# A nanobody against bacterial acyl carrier protein

A conserved serine, set in an Asp-Ser-Leu motif at the start of a helix, is where bacterial acyl carrier protein carries its phosphopantetheine arm. The binder considered here is a nanobody modelled against the surface around that serine. All structures and binding effects below come from prediction, and none from laboratory measurement.

Target: MTRDEIIAGVNEILIEGFEVEPGVLKPEADLREDLELDSLDAVDLVVALEKKFKFRIQEPDARAMKKLGDIYDYIEKRPGGRKEEKSE

Starting nanobody: QVQLVESGGGLVQPGGSLRLSCAASGFTISVYLMSWVRQAPGEGFEWVSSISERGRTRDGDSAKGRFTTSRDDAKNTLYLQMSNLQPEDTGVYYCATYKDYFLSPTLASWGQGTQVTVSS

A model of the two together, with the target as the first chain:
């Protein structure tokens, strides 16, 4: 996936699933303070990201994610961040 | 140091109600996620409910529609109002707090628990 595709997918989850205002969606935005997400939103966000991008976020990596850009970077750096159809 | 003390348990008949309290010290309960969990004799732990720092709640299947989690920030105390109690609700009820890793809440501490017994 390209970074632009990752950004679009993550932002869609945040806007549609968590009602985040599009204007605050910048890589430097703090997930809690700037996106105004609480601890229950955080649980749901992890589930939604894992489902959309078809991977498991490892606990040490999740602990380190504080800004929106950390999510973009994590998905971009994961091998097969979106499952490719194996049937070819 | 973090301390959690549960109270308010007791013996109640089926269909009855109890209000559990969890008095917290050493931290402020409204800064992150907190939960109620329970354990029946000889069983594993079952998640009952959680409350976020904004006061939003989420209930496990066993609690849905019957239990209400709330808190009083001035008293630094978490509550579980239980209604329509059934024998299957018998167990030790604990409140739990988590380390604030925003995307990865990690269990940090819990109290000694309070016994709830539902028996006819």
């Amino acid at each position: 996936m390209t970074r632009d595709e990752i950004i679009a997918g993550v932002n869609e989850i945040l806007i549609e699933g968590f009602e985040v205002e599009p204007g605050v969606l910048k890589p430097e935005a703090d997930l809690r303070e700037d996106l105004e997400l609480d601890s229950l939103d955080a649980v749901d966000l992890v589930v939604a990201l894992e489902k959309k991008f078809k991977f498991r976020i490892q606990e040490p990596d999740a602990r380190a994610m504080k800004k929106l850009g950390d999510i973009y970077d994590y998905i971009e750096k994961r091998p097969g961040g979106r499952k490719e159809e194996k049937s070819e | 140091q973090v301390q959690l003390v549960e109270s308010g348990g007791g013996l109640v008949q089926p269909g009855g109600s109890l209000r559990l309290s969890c008095a917290a010290s050493g931290f402020t309960i409204s800064v992150y996620l907190m939960s109620w969990v329970r354990q029946a004799p000889g069983e594993g732990f079952e998640w009952v409910s959680s409350i976020s720092e904004r006061g939003r709640t989420r209930d496990g299947d066993s609690a849905k529609g019957r239990f209400t989690t709330s808190r009083d920030d001035a008293k630094n105390t978490l509550y579980l109002q239980m209604s329509n109690l059934q024998p299957e609700d018998t167990g030790v009820y604990y409140c739990a707090t988590y380390k604030d890793y925003f995307l990865s809440p990690t269990l940090a501490s819990w109290g000694q628990g309070t016994q709830v017994t539902v028996s006819s």

Numbering is sequential along each chain, not an antibody scheme, which makes the serine the target's Ser39. Each step applies substitutions to the parent, the best design so far.

## The acidic patch and the CDR3 contacts

Step 1 combines Y32A, R56L and R58Q, which probably leave the binder holding the target far less tightly. The model finds no reliable pose. In the parent, Tyr32 touches target Ser39, while Arg56 forms salt bridges with target Asp38 and Asp41, and Arg58 with Asp44. Removing both positive charges from this acidic patch may be too costly.

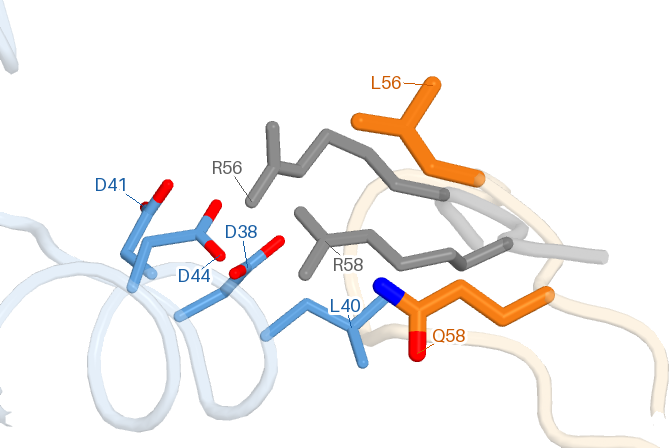
R56L and R58Q near target Asp38, Leu40, Asp41 and Asp44, with old side chains gray, new ones orange and target residues blue. Throughout, dashed lines are the polar contacts of just the one model drawn; the description keeps to bonds found in a majority of the models.

Step 2 makes R56T, D100M and F102G, and the computed result is tighter binding. Thr56 gives up the salt bridges but still touches target Leu40. Met100 trades a salt bridge with target Arg32 for packing against Arg32 and Ser39. Gly102 loses the ring's contacts around target Leu31 and Leu37 and hydrogen-bonds to Arg63, backbone to backbone.

Nearby, binder Leu103 gains a backbone bond to target Ala62, binder Pro105 reaches Val43, and the bond to target Glu59 passes from binder Thr106 to Ser104. A flexible glycine may let CDR3 settle differently, though no substitution is isolated. All three carry forward.

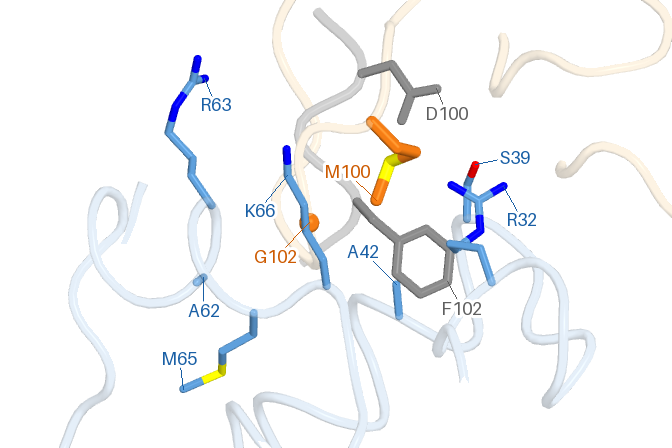
F102G and D100M beside target Arg32, Ser39, Ala62 and Arg63.

## Around the target's Asp38 and Ser39

If step 3, with E53Y, G102Y and S104A, is tested, it should come out far behind the parent. Its placement is uncertain. The parent's Glu53 hydrogen-bonds to the side chain and backbone of target Ser39 and pairs with Arg32, a role tyrosine is unlikely to fill. The variant also restores bulk at 102 and removes the hydroxyl that bonds to target Glu59.

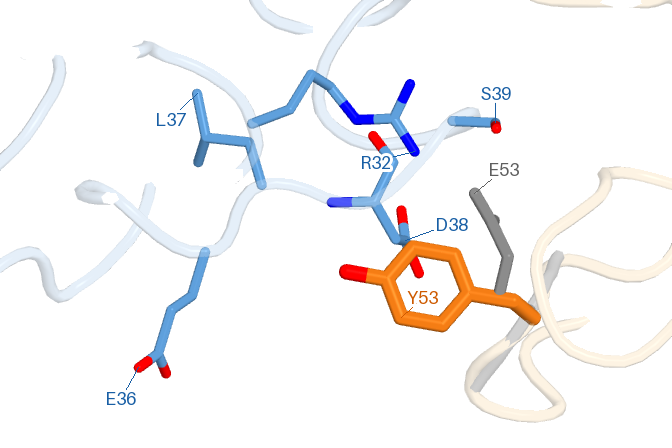
E53Y laid onto the parent's pose, near target Arg32, Asp38 and Ser39.

In step 4, E53Q and R54K lower predicted binding sharply, leaving no dependable pose. Lysine keeps the charge of binder Arg54, which bonds to the backbone of target Glu36. Glutamine keeps the shape of Glu53 but drops its charge, which may matter despite the like-charged target Asp38 nearby.

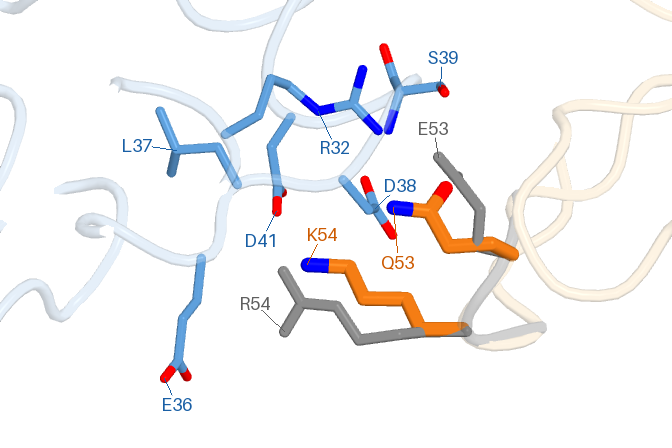
E53Q and R54K laid onto the parent's pose, near target Glu36, Asp38 and Ser39.

Step 5 brings E53L, R58K and Y101F, which probably weaken binding greatly. The model cannot settle on a complex. Leucine's side chain cannot hydrogen-bond to target Ser39, making it the likeliest cause, although the milder changes also alter residues that meet target Asp44 and Arg63.

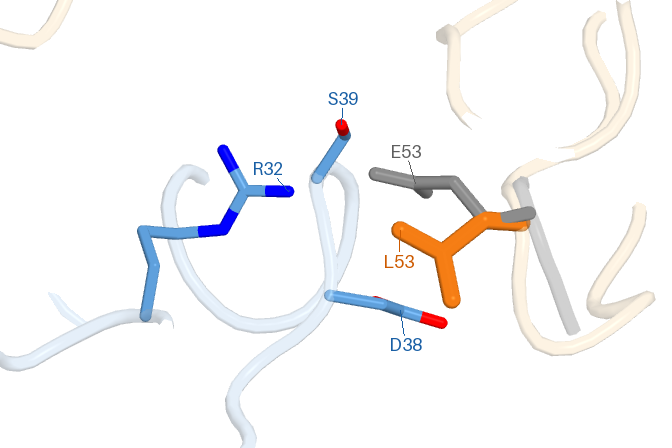
E53L laid onto the parent's pose, near target Arg32, Asp38 and Ser39.

For step 6, M100T and G102I, the computation gives much weaker binding and no trustworthy pose. Both new residues branch close to the backbone. That could restrict the loop shape that brings binder Gly102 to target Arg63, and threonine lacks methionine's reach toward target Arg32 and Ser39.

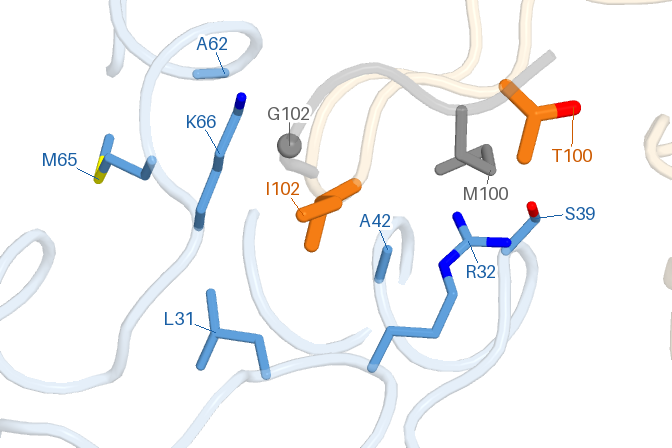
G102I and M100T among target Arg32, Ser39, Ala62 and Met65.

Tested together, the L33F, E53Q and G102S of step 7 should trail the parent badly. Docking is again uncertain. Binder Leu33 rests against target Ser39 and Leu40, where a ring may not fit, and the variant also loses the charge at 53 and the glycine at 102.

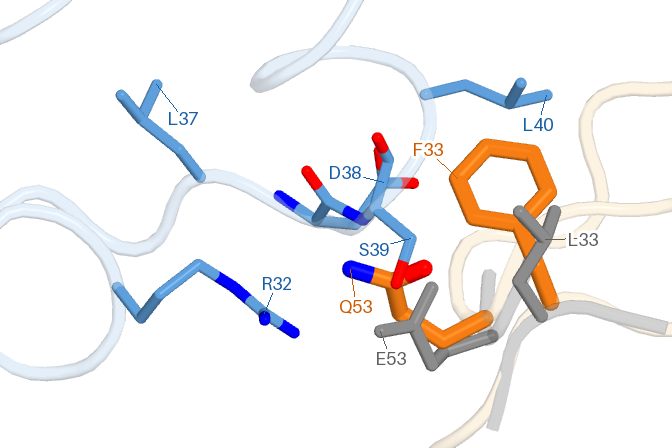
E53Q and L33F laid onto the parent's pose, near target Asp38, Ser39 and Leu40.

In step 8, M100Q and S104A keep predicted binding about steady. Gln100 leaves target Arg32 but hydrogen-bonds to Ser39. Ala104 loses the bond to target Glu59 while staying against Ala62 and Arg63, and binder Leu103 reaches target Ile71. Either these changes offset each other or neither position needs its exact chemistry. The parent stays.

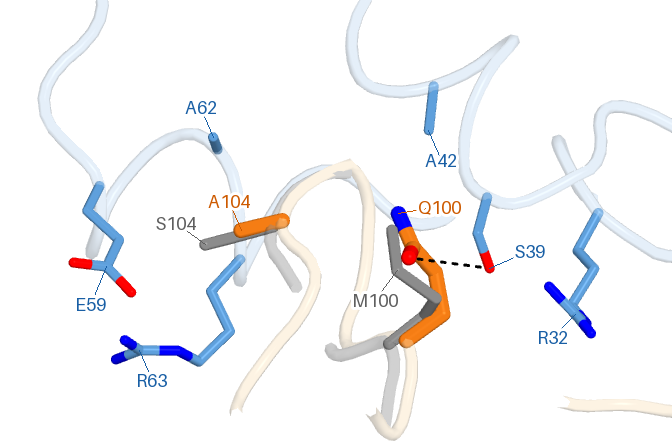
S104A and M100Q with target Arg32, Ser39, Glu59 and Ala62.

Step 9 makes S52E, E53D and Y101G, which probably leave the binder far weaker. No credible pose emerges. Binder Ser52 hydrogen-bonds to target Asp38, so glutamate there would set acid against acid. Asp53 may be too short for the bonds to target Ser39, and Gly101 removes the ring lying against target Arg63.

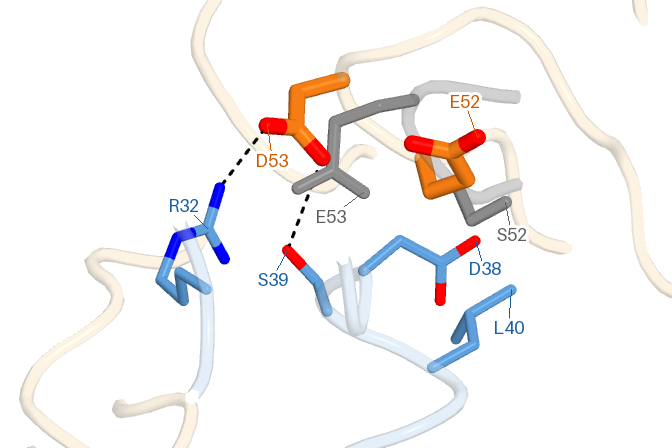
E53D and S52E near target Arg32, Asp38, Ser39 and Leu40.

## The Glu36 loop and neighbouring helices

Step 10 pairs R54Y with Y101G, and binding is computed to be weaker. Tyr54 still touches target Asp38 but loses the bond to the Glu36 backbone and brings no positive charge to this acidic loop. Gly101 only grazes target Ala62 and Arg63. Either loss could explain the decline.

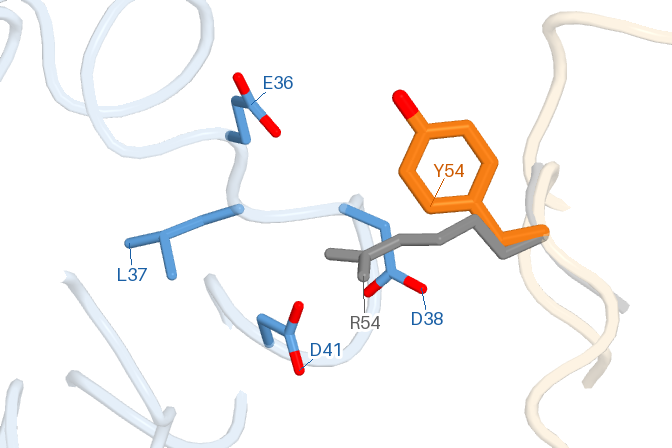
R54Y beside target Glu36, Leu37, Asp38 and Asp41.

Step 11, with R54K, T56D and L103P, should fall far behind the parent if tested. The model cannot place it reliably. Binder Leu103 sits among target Leu31, Ala42, Val46 and Met65 and bonds to the Ala62 backbone. Proline would fill less of that pocket and has no backbone NH to donate. Asp56 also adds an acid beside the target's acidic patch.

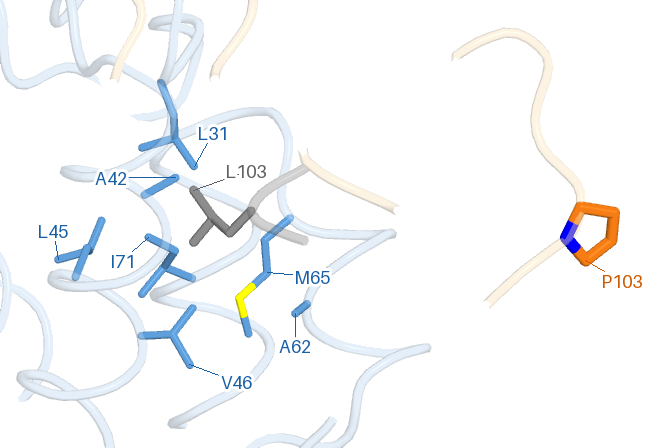
L103P laid onto the parent's pose, among target Leu31, Val46, Ala62 and Met65.

In step 12, I51L and R54K raise predicted binding. Lys54 keeps the bond to the target's Glu36 backbone and adds a backbone hydrogen bond to Asp38 and a salt bridge with Asp41. Binder Pro105 also reaches target Ser39. Position 51 has no steady contact before or after, so lysine is the likelier contributor, which also points to its companions as the trouble in steps 4 and 11. Both substitutions carry forward.

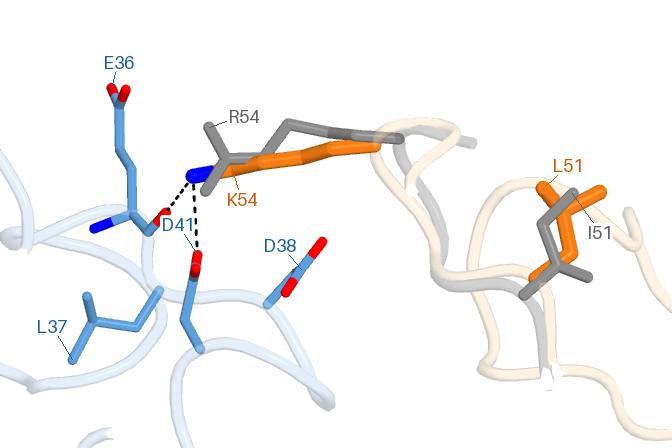
R54K and I51L with target Glu36, Asp38 and Asp41.

Step 13 combines L33Q with the reversion K54R, probably loosening binding greatly. Arg54 keeps the bond to target Glu36 but loses the Asp41 salt bridge and the bond to Asp38. Gln33 touches target Ser39 but no longer Leu40. Small gains at binder Ser52 and Ser104 evidently do not compensate, and the size of the drop suggests that the hydrophobic contact at 33 matters too.

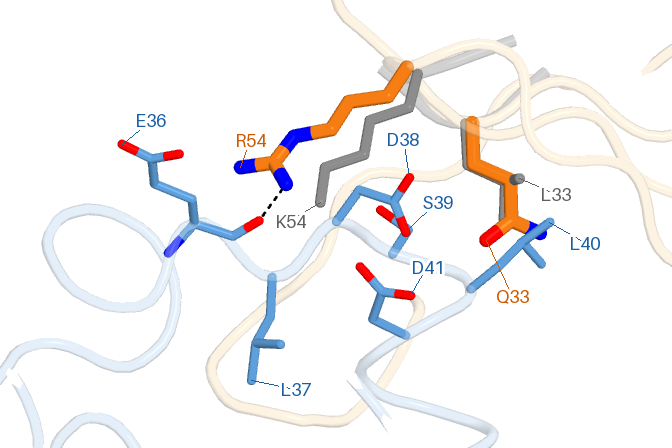
K54R and L33Q near target Glu36, Ser39, Leu40 and Asp41.

## The CDR3 tip and its surroundings

For step 14, Y101W, L103N and T106R, computed binding is much weaker, with the pose unresolved. Asn103 offers a polar amide to a hydrophobic pocket. Binder Thr106 hydrogen-bonds to target Arg63 in this parent, so arginine there risks repulsion, and Trp101 enlarges the ring beside that same residue.

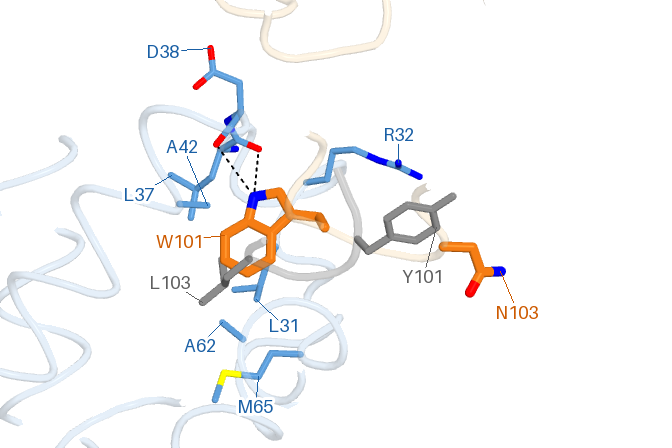
Y101W and L103N near target Leu31, Ala42, Ala62 and Met65.

If tested, step 15's L33F, T56I and L103F should land well behind the parent. No convincing complex forms in the model. Positions 33 and 56 both meet target Leu40, and 103 occupies the pocket. All three substitutions are hydrophobic and add bulk, so crowding is a reasonable inference.

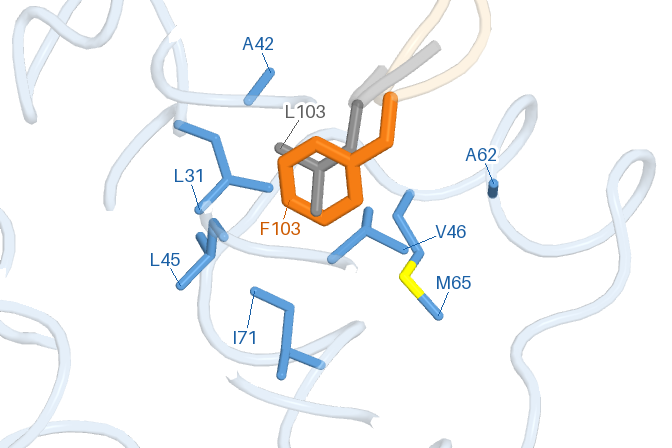
L103F laid onto the parent's pose, among target Leu31, Leu45, Val46 and Met65.

In step 16, Y32H, S104L and P105V increase predicted binding. Leu104 replaces the hydrogen bond to target Glu59 with packing along Glu59, Ala62 and Arg63, while Val105 keeps proline's contacts with target Ser39 and Val43. Binder Leu103 gains a backbone bond to target Met65, although Thr106 loses its bond to Arg63. Position 32 has no steady contact either way. A better-seated CDR3 may explain the gain, and all three carry forward.

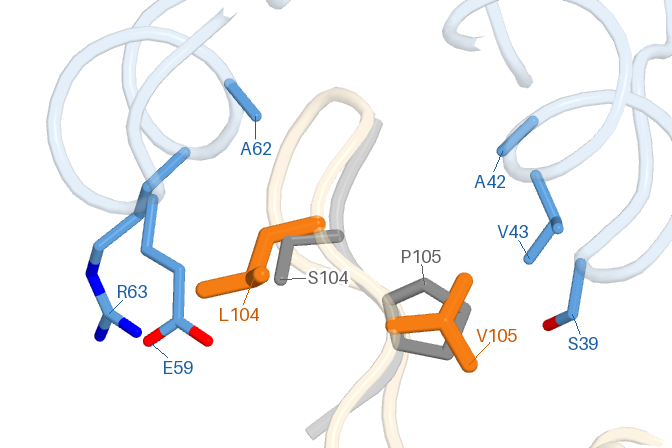
S104L and P105V against target Ser39, Val43, Glu59, Ala62 and Arg63.

Step 17 makes E53S, Y101W and G102T, which probably leave the binder much less tightly bound. The pose is unreliable. Serine may fall short of glutamate's bonds to target Ser39, and tryptophan changes the fit against target Arg63. Binder Gly102 now only brushes the target, so any cost of threonine may lie in loop shape.

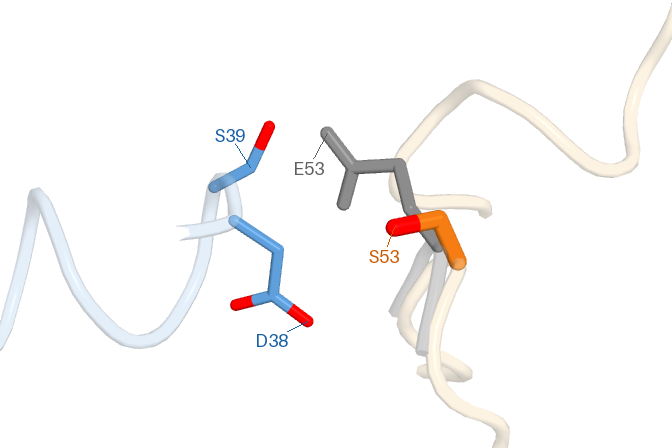
E53S laid onto the parent's pose, beside target Asp38 and Ser39.

## The whole interface

The best design is that of step 16, carrying Y32H, I51L, R54K, R56T, D100M, F102G, S104L and P105V. It is predicted to bind far better than the starting nanobody, with a confidently modelled interface.

Final nanobody: QVQLVESGGGLVQPGGSLRLSCAASGFTISVHLMSWVRQAPGEGFEWVSSLSEKGTTRDGDSAKGRFTTSRDDAKNTLYLQMSNLQPEDTGVYYCATYKMYGLLVTLASWGQGTQVTVSS

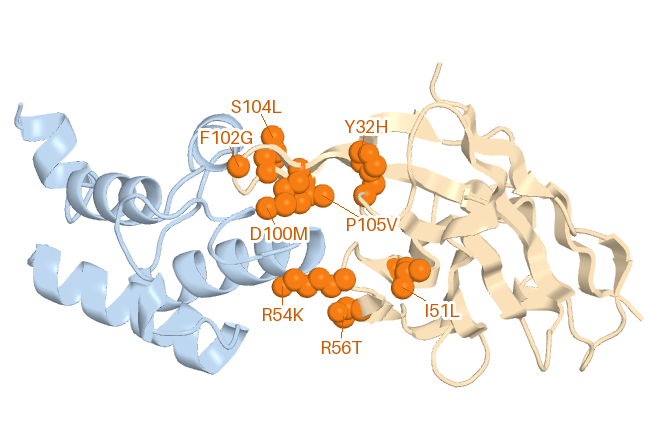
The final complex, with the target pale blue, the binder pale orange and side chains that differ from the start as orange spheres.

Since substitutions always come in groups, preferences at single positions remain inferences. Around target Ser39, the predictions favor binder Glu53 for hydrogen bonding, a small Ser52 against Asp38, and Leu33 and Thr56 against Leu40. They favor positive charge along the acidic patch, with binder Lys54 at target Asp41 and Arg58 at Asp44.

In CDR3, they favor Leu103 in the pocket lined by target Leu31, Ala42, Leu45, Val46, Ala62, Met65 and Ile71, preceded by Gly102 and flanked by hydrophobic residues at 104 and 105. Tyr101 stays against target Arg63, while position 100 appears to accept methionine or glutamine.

The predictions argue against replacing Glu53 or Gly102, adding acids at binder positions 52 or 56, and exchanging Leu33 or Leu103 for polar or aromatic side chains.